# Side-chain requirements of a nanobody designed against a DUF5615 protein

Target, a DUF5615 domain-containing protein from Pseudomonadota: MKIIIDQQLPPVLARWLRDEHDIDAVHVREIRLKDAPDHDIWLEAKRRGAVVISRDADFANFARQDVAGRLVWLRIGNCTNPELIAVFEAIWPIVWARLLDGERFVELRND

Starting nanobody (VHH): EVQLVESGGGLVQPGGSLRLSCAASGRISSINAMGWYRQAPGKGRELVAGITSNGIVSGYADSVKGRFTISRDNAKNTLYLQMNSLRPEDTAVYYCAFKKINADSDGWKKERYWGQGTLVTVSS

Co-folded model of the target and the binder:
Amino acid sequence: MKIIIDQQLPPVLARWLRDEHDIDAVHVREIRLKDAPDHDIWLEAKRRGAVVISRDADFANFARQDVAGRLVWLRIGNCTNPELIAVFEAIWPIVWARLLDGERFVELRND
Amino acid sequence: EVQLVESGGGLVQPGGSLRLSCAASGRISSINAMGWYRQAPGKGRELVAGITSNGIVSGYADSVKGRFTISRDNAKNTLYLQMNSLRPEDTAVYYCAFKKINADSDGWKKERYWGQGTLVTVSS
Repeated sequence: MKIIIDQQLPPVLARWLRDEHDIDAVHVREIRLKDAPDHDIWLEAKRRGAVVISRDADFANFARQDVAGRLVWLRIGNCTNPELIAVFEAIWPIVWARLLDGERFVELRND
Repeated sequence: EVQLVESGGGLVQPGGSLRLSCAASGRISSINAMGWYRQAPGKGRELVAGITSNGIVSGYADSVKGRFTISRDNAKNTLYLQMNSLRPEDTAVYYCAFKKINADSDGWKKERYWGQGTLVTVSS
């Protein structure tokens, strides 16, 4: 299972997924999609069989209308890179297990 | 340095409750994430519940969601797991972990601290 990380999230998150979890994860800037429209990123993710990770509600709208795509939607406020990595360090194995069990749309929100 | 000590495990009947505690000793600063893991006989260690140190995000394995509650008391450097409606499949050694993470645009570093574990047995 592959992951594409949207422009609004930092590239360090893709590196964290690769290094800590041995996941095939890339940031959109690493595949020359940094300036691409959200829909083009969505289409590329589907072509690769990848899950999109994004904060952007546009991807949530795509996921609701398109069962062929997969999304992890971060509904958390703005945060620093250390704070973002802490969120993933705290709960990523839970998210990953849900994706492996076949969930296509996983939402992460503030408690 | 830093030592984590779990407590609160024991033998309990199905449907019962237990409250696990994980107290940190020594000098702790800049902890970013904390979690409870469990390892049943013959199985790997799995994350049961995680929480950020600032408390903004928590998450639970599907098998325990709605029954277990993770919480923390940063003033006491203590992590808790309230376990309700316990089932035989919850039988495992439970471990706490504290994680210090430094990350920026160029990279990240982490330190992870583990407790020695506390046994929870759910049996009639």

The modelled site centred on the target's helical stretch from N81 to I94, met by all three CDRs and framework residue L47. On one flank, CDR3 reached the target helix bearing V12, R15, W16, D19 and E20. On the other, CDR2 met the target's C-terminal N110 and D111.

All structures and binding effects described here were inferred by computation, not measured. Numbering is sequential along each chain rather than by an antibody scheme, and residues belong to the binder unless assigned to the target. Each variant was made from, and compared with, the baseline: the best design up to that point.

## The flanks of the site

The first variant combined G50W, W108V and K110N. G50 had grazed target A90 and I91, W108 had rested against target V12, W16, D19 and E20, and K110 had formed salt bridges with target E20 and E89. The variant was predicted to bind far more weakly. It could not be placed reliably, leaving crowding at 50 and the loss of an aromatic ring and a charge as possible causes.

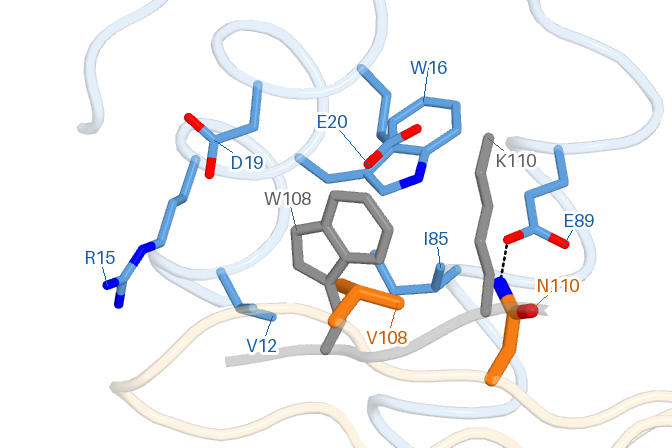
W108V and K110N beside target W16, E20 and E89, with old side chains in gray, new ones in orange and target residues in blue. Throughout, dashed lines are the polar contacts of just the one model drawn; the description keeps to bonds found in a majority of the models.

I56K, S105Y and W108Y came next. I56 had touched target N110 and shared a backbone hydrogen bond with target D111, S105 had brushed target R15 and N81, and W108 had covered the helix around target W16. Predicted binding was much weaker. No dependable pose emerged to show which substitution was responsible.

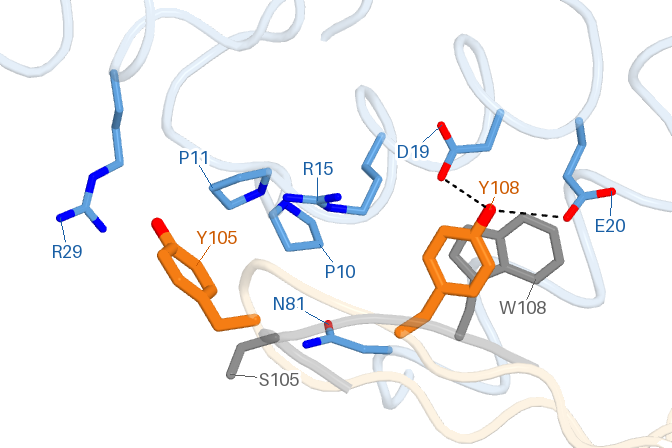
W108Y and S105Y near target P11, R15, D19 and E20.

Another variant joined S58T, I101L and G107L. S58 had hydrogen-bonded to target D111, I101 had lain against target I85, A86 and E89, and G107 had skimmed target V12 and R15. This design was expected to bind far more weakly, and its placement was uncertain. Although S58T and I101L were chemically conservative, either could have disturbed a close fit, as could the loss of glycine's flexibility.

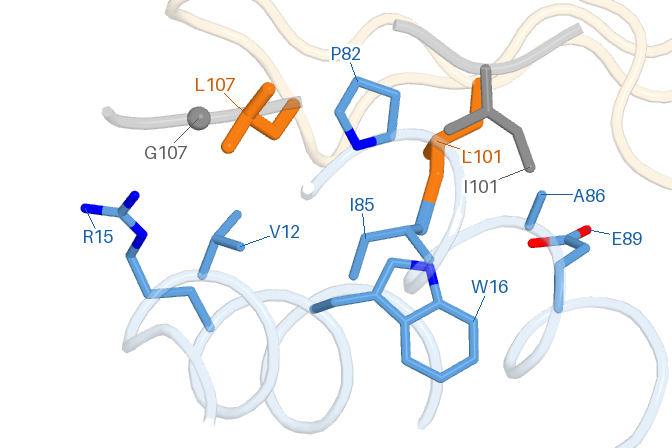
I101L and G107L with target V12, R15, I85 and E89.

T52A alone shortened a CDR2 side chain that had leaned on target V87. Predicted binding was about the same, and the baseline was retained. Alanine touched target A86 and V87, while I31 gained contact with target P82 and E83, and I101 with target P82. These gains may have offset the loss of backbone hydrogen bonds linking I56 and S58 to target D111 and K99 to target E89.

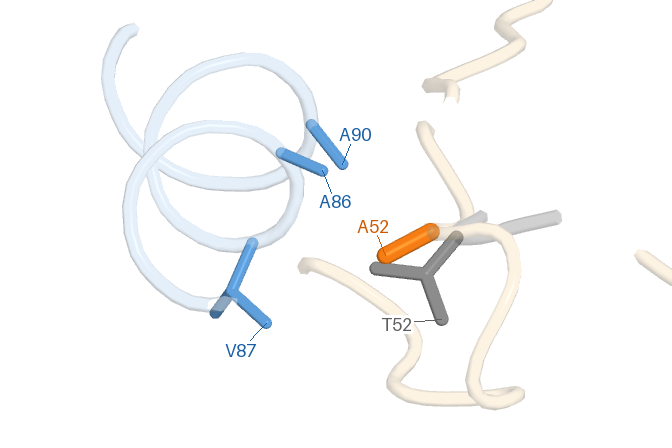
T52A beside target A86, V87 and A90.

S58M, G59L and D104Q replaced the serine bonded to target D111, a glycine lightly touching target I91 and I94, and an aspartate at the edge of target V12 and N81. The resulting design was predicted to bind much more weakly. In a shifted pose, L59 reached target V87 and Q104 made a backbone hydrogen bond to target R15, but M58 lost the bonds to target D111 and L47 left target P93 and I94. The new contacts apparently did not compensate.

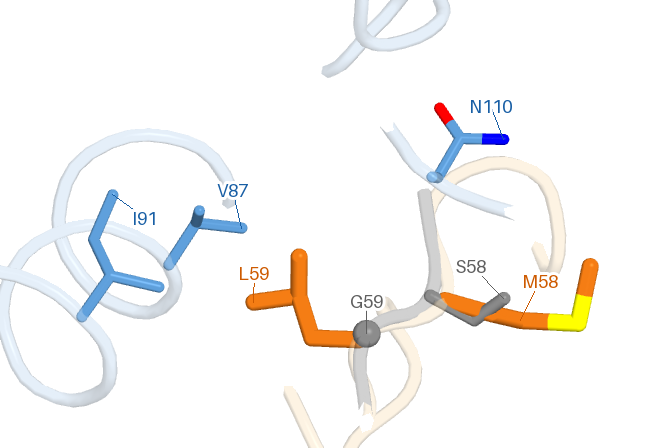
S58M and G59L near target V87, I91 and N110, with the old binder laid onto the new pose.

I56Y put an aromatic ring where isoleucine had adjoined target N110 and D111. On its own, it made predicted binding far weaker. The ring may have fitted poorly beside the target's C-terminus, though there was no trustworthy pose to confirm this.

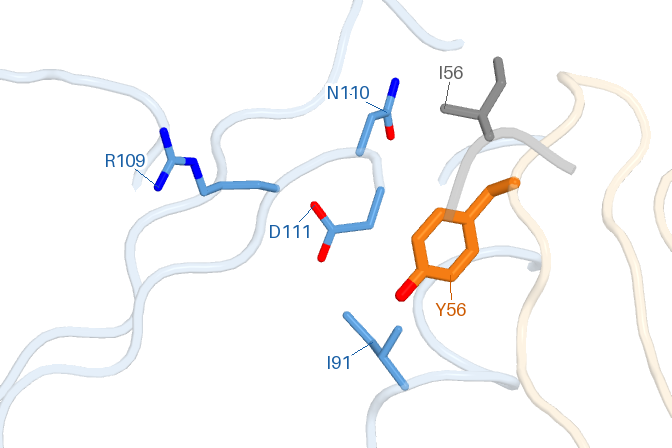
I56Y beside target R109, N110 and D111.

## The central helical face

A33M lengthened a CDR1 residue whose methyl group had sat against target A86 and A90. The variant was predicted to bind far more weakly and had no well-defined placement. Facing alanines let backbones approach closely, so methionine probably lacked room.

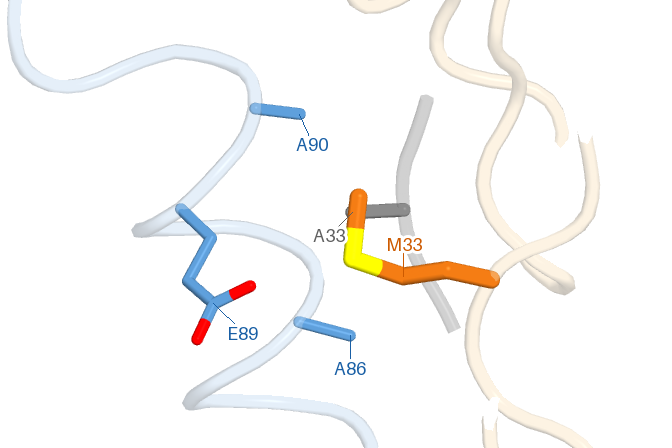
A33M facing target A86, E89 and A90.

A33T made a smaller addition at the same contact with target A86 and A90. Much weaker binding was again predicted, with the pose unresolved. This suggested that even a short branch bearing a hydroxyl was hard to accommodate on this nonpolar patch.

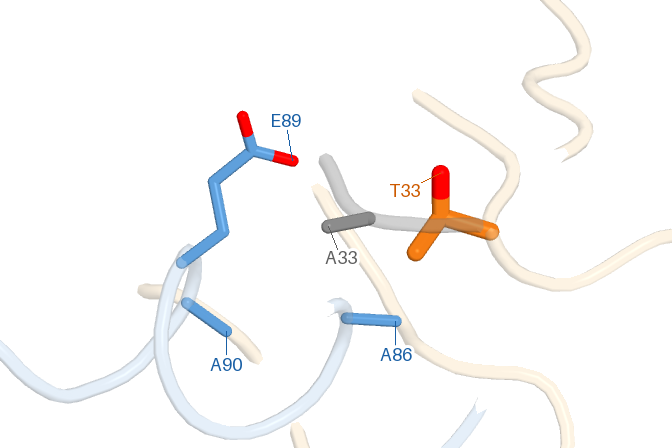
A33T facing target A86, E89 and A90.

A33G removed that methyl group and came with S105D and K110R. S105 had lain just within reach of target R15 and N81, and K110 had paired with target E20 and E89. The combination was computed to bind far more weakly. R110 kept those salt bridges, while D105 touched target P11, bonded to the backbone of target V12 and paired with target R29. However, the binder shifted, G33 made no lasting contact, and L47 and T52 lost packing on the central face, which plausibly outweighed the gains.

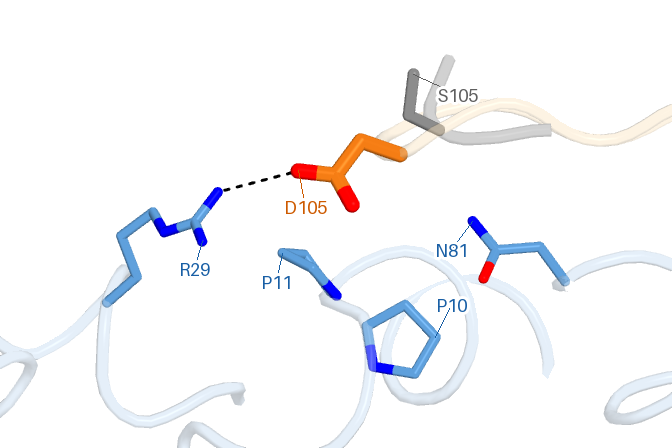
S105D among target P10, P11, R29 and N81.

A33P, D104G and G107D changed the same alanine and two peripheral residues: D104, near target V12 and N81, and G107, near target V12 and R15. Predicted binding weakened greatly. Proline contacted target A86, E89 and A90, but the pose moved, and CDR2 lost its backbone bonds to target D111 along with V57's contact with target V87. G104 only grazed target P82, and D107 found no steady partner. Altered backbone preferences may have reshaped the loops.

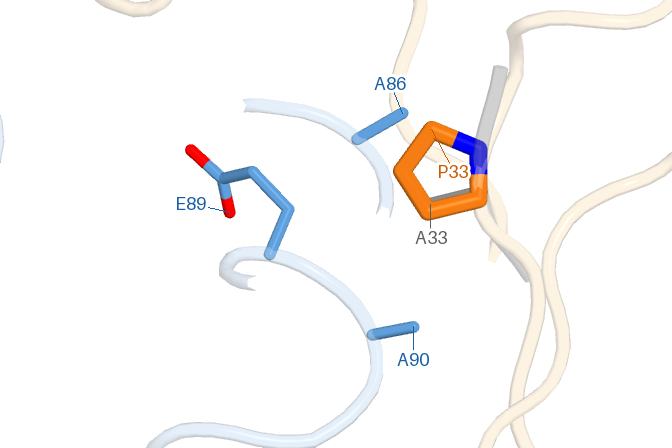
A33P against target A86, E89 and A90.

T52E, G59F and W108N altered residues lying against target V87, near target I91 and I94, and over target W16, respectively. The variant was expected to bind much more weakly, and no reliable complex was obtained. A charge beside valine, added bulk at 59 and loss of the ring at 108 were all plausible causes.

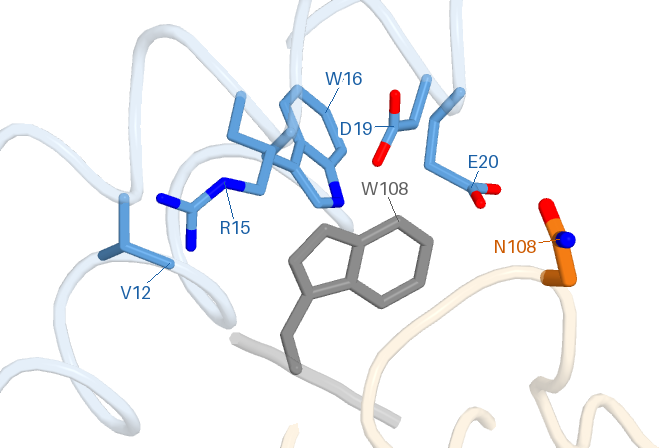
W108N near target V12, W16 and E20, with the variant laid onto the earlier design's pose.

## The helix ends near target V12 and N81

S105E lengthened and charged a CDR3 residue that had scarcely reached target R15 and N81. This variant was predicted to bind more tightly and became the baseline. E105 formed a backbone-to-backbone hydrogen bond with target V12. W108 added packing on target R15 and a hydrogen bond to target E20, and I56 reached target I76, although R112 lost its salt bridge with target E89. Because glutamate's new bond used its main chain, the benefit may have come from better seating of the loop.

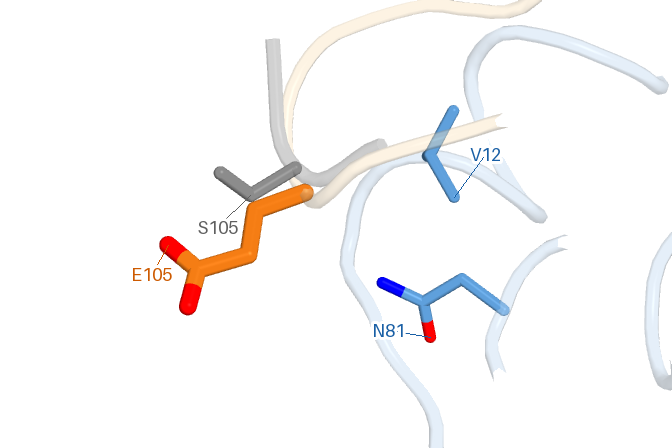
S105E with target V12 and N81.

With E105 carried forward, T52I replaced the threonine against target V87 with a larger, nonpolar residue. Binding was predicted to be far weaker. Isoleucine contacted target E83, A86 and V87, but N32 left target A86, I56 left target I76 and V57 left target V87. Since alanine had been tolerated here, the extra bulk seemed to displace its neighbours.

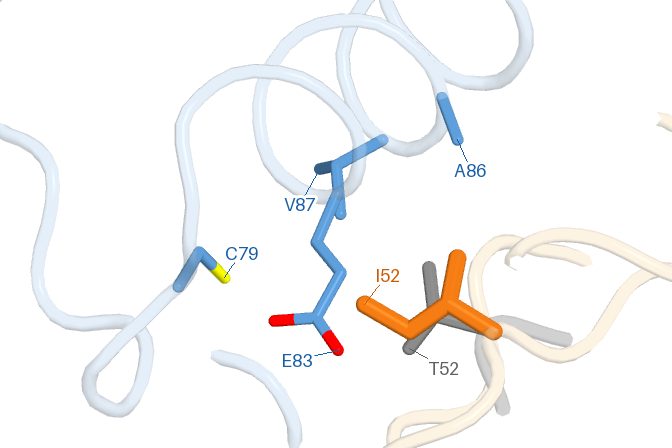
T52I near target E83, A86 and V87, with the old binder laid onto the new pose.

N32P, G50L and G107T were then combined. N32 had rested on target A86, G50 had skimmed target A90, I91 and I94, and G107 had brushed target V12. The design was predicted to bind much more weakly. It settled differently, with P32 on target P82 and S53 bonded to target E83, while A33 lost target A86 and A90. Neither replacement for glycine made more than a glancing contact, and loss of the central fit was a likely cost.

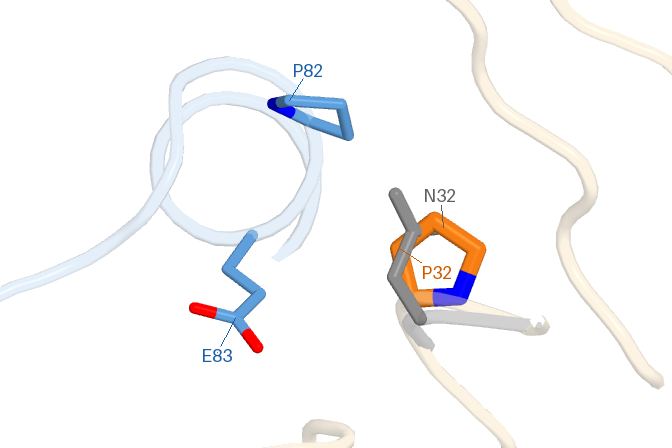
N32P near target P82 and E83, with the old binder laid onto the new pose.

A103D introduced a carboxylate where alanine had nestled against target N81 and P82. Predicted binding was weaker, though less drastically so. Aspartate kept only target P82, D106 lost its backbone bond to target R15, and N32 left target A86, despite gains such as a salt bridge from R112 to target E20. A charged group was probably harder to bury here than a methyl.

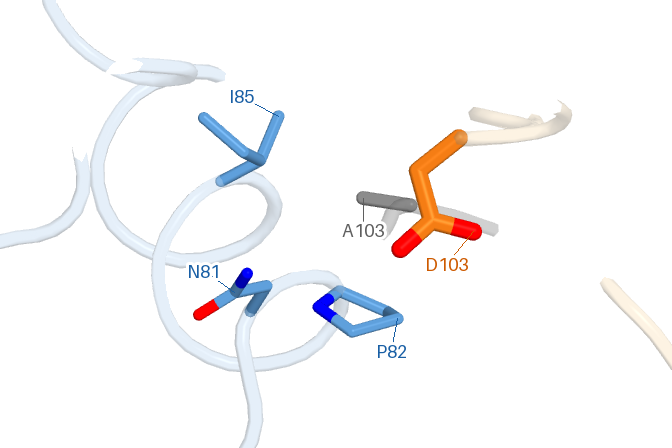
A103D beside target N81, P82 and I85.

## The surface around target E20 and E89

T52N, I101L and W108I changed the threonine on target V87, the isoleucine on target I85, A86 and E89, and the tryptophan spanning target V12 to E20. Far weaker binding was predicted, without a credible pose. Isoleucine could not reproduce tryptophan's flat surface or its hydrogen bond to target E20, but its effect was not separable from the others.

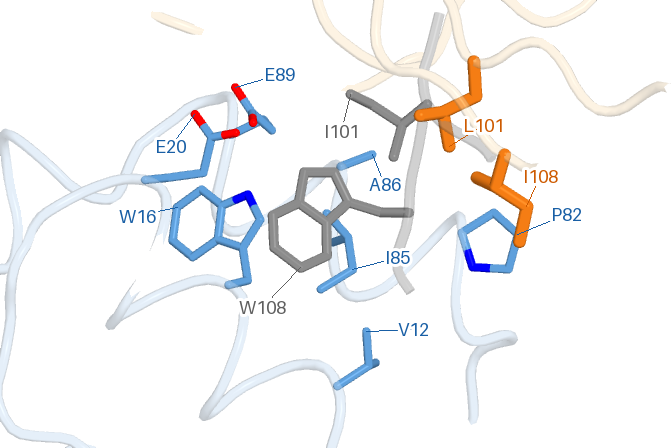
W108I and I101L near target W16, E20, I85 and E89, with the variant laid onto the earlier design's pose.

I56R, W108Y and R112Y followed. I56 had touched target I76 and bonded to the backbone of target D111, W108 had covered the helix bearing target E20, and R112 had no persistent partner. The variant was predicted to bind more tightly, and all three substitutions entered the baseline. R56 preserved the backbone bond, and Y108 kept the hydrogen bond to target E20 and the helix packing apart from target D19. Y112 lay against target E89 and hydrogen-bonded to it, while K110 gave up that glutamate and packed against target E20. The new contacts at 112 offered a plausible explanation, although no substitution was isolated. W108Y had also appeared in a variant predicted to bind far more weakly, so the accompanying residues evidently mattered.

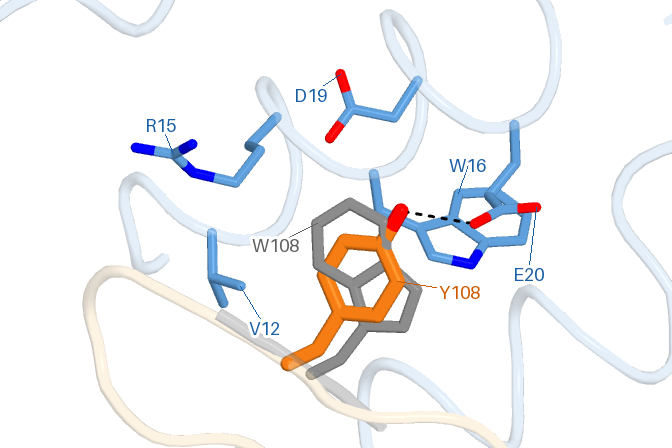
W108Y against target V12, R15, W16 and E20.

E105D shortened the acidic residue whose backbone had bonded to target V12. Predicted binding was essentially unchanged, so E105 stayed. Aspartate preserved that bond and added a salt bridge with target R29, which perhaps contributed little because water competes for exposed charges.

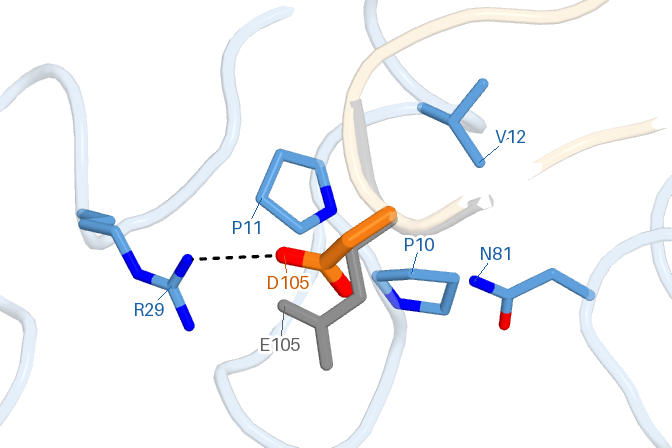
E105D near target P11, V12 and R29.

## The interface as a whole

The best design carried I56R, S105E, W108Y and R112Y, and was predicted to bind far more tightly than the starting nanobody, with a confidently modelled interface.

Final sequence: EVQLVESGGGLVQPGGSLRLSCAASGRISSINAMGWYRQAPGKGRELVAGITSNGRVSGYADSVKGRFTISRDNAKNTLYLQMNSLRPEDTAVYYCAFKKINADEDGYKKEYYWGQGTLVTVSS

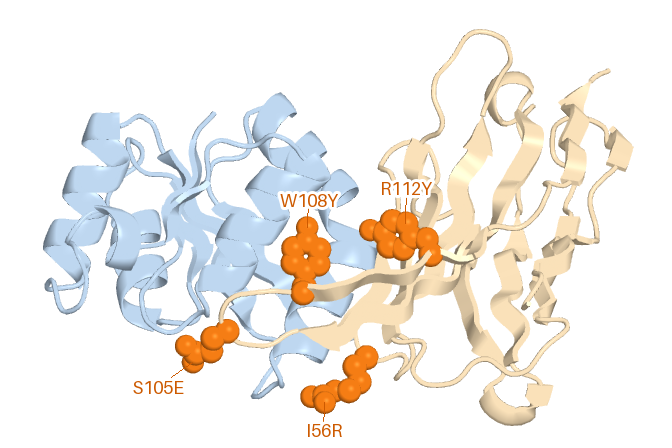
The final complex, with the target in pale blue, the binder in pale orange and side chains that differ from the start as orange spheres.

On the target's central face, the predictions favored a close fit: alanine at 33 against target A86, threonine or alanine at 52 against target V87, and alanine over aspartate at 103 beside target P82. L47, V57 and I101 supplied nonpolar packing, and K99 paired with target E89, though none was varied alone.

On the flanks, they favored an acidic residue at 105, with its backbone bonded to target V12, and an aromatic hydrogen-bond donor at 108 reaching target E20. The best model also placed tyrosine at 112 against target E89, and held target D111 through S58 and the backbone of residue 56, where isoleucine and arginine were both accommodated.

The predictions argued against enlarging A33, and against isoleucine at 52 or tyrosine at 56. Replacing the glycines at 50, 59 or 107, or removing the ring at 108, also accompanied much weaker predicted binding, although those substitutions were only tried in combination.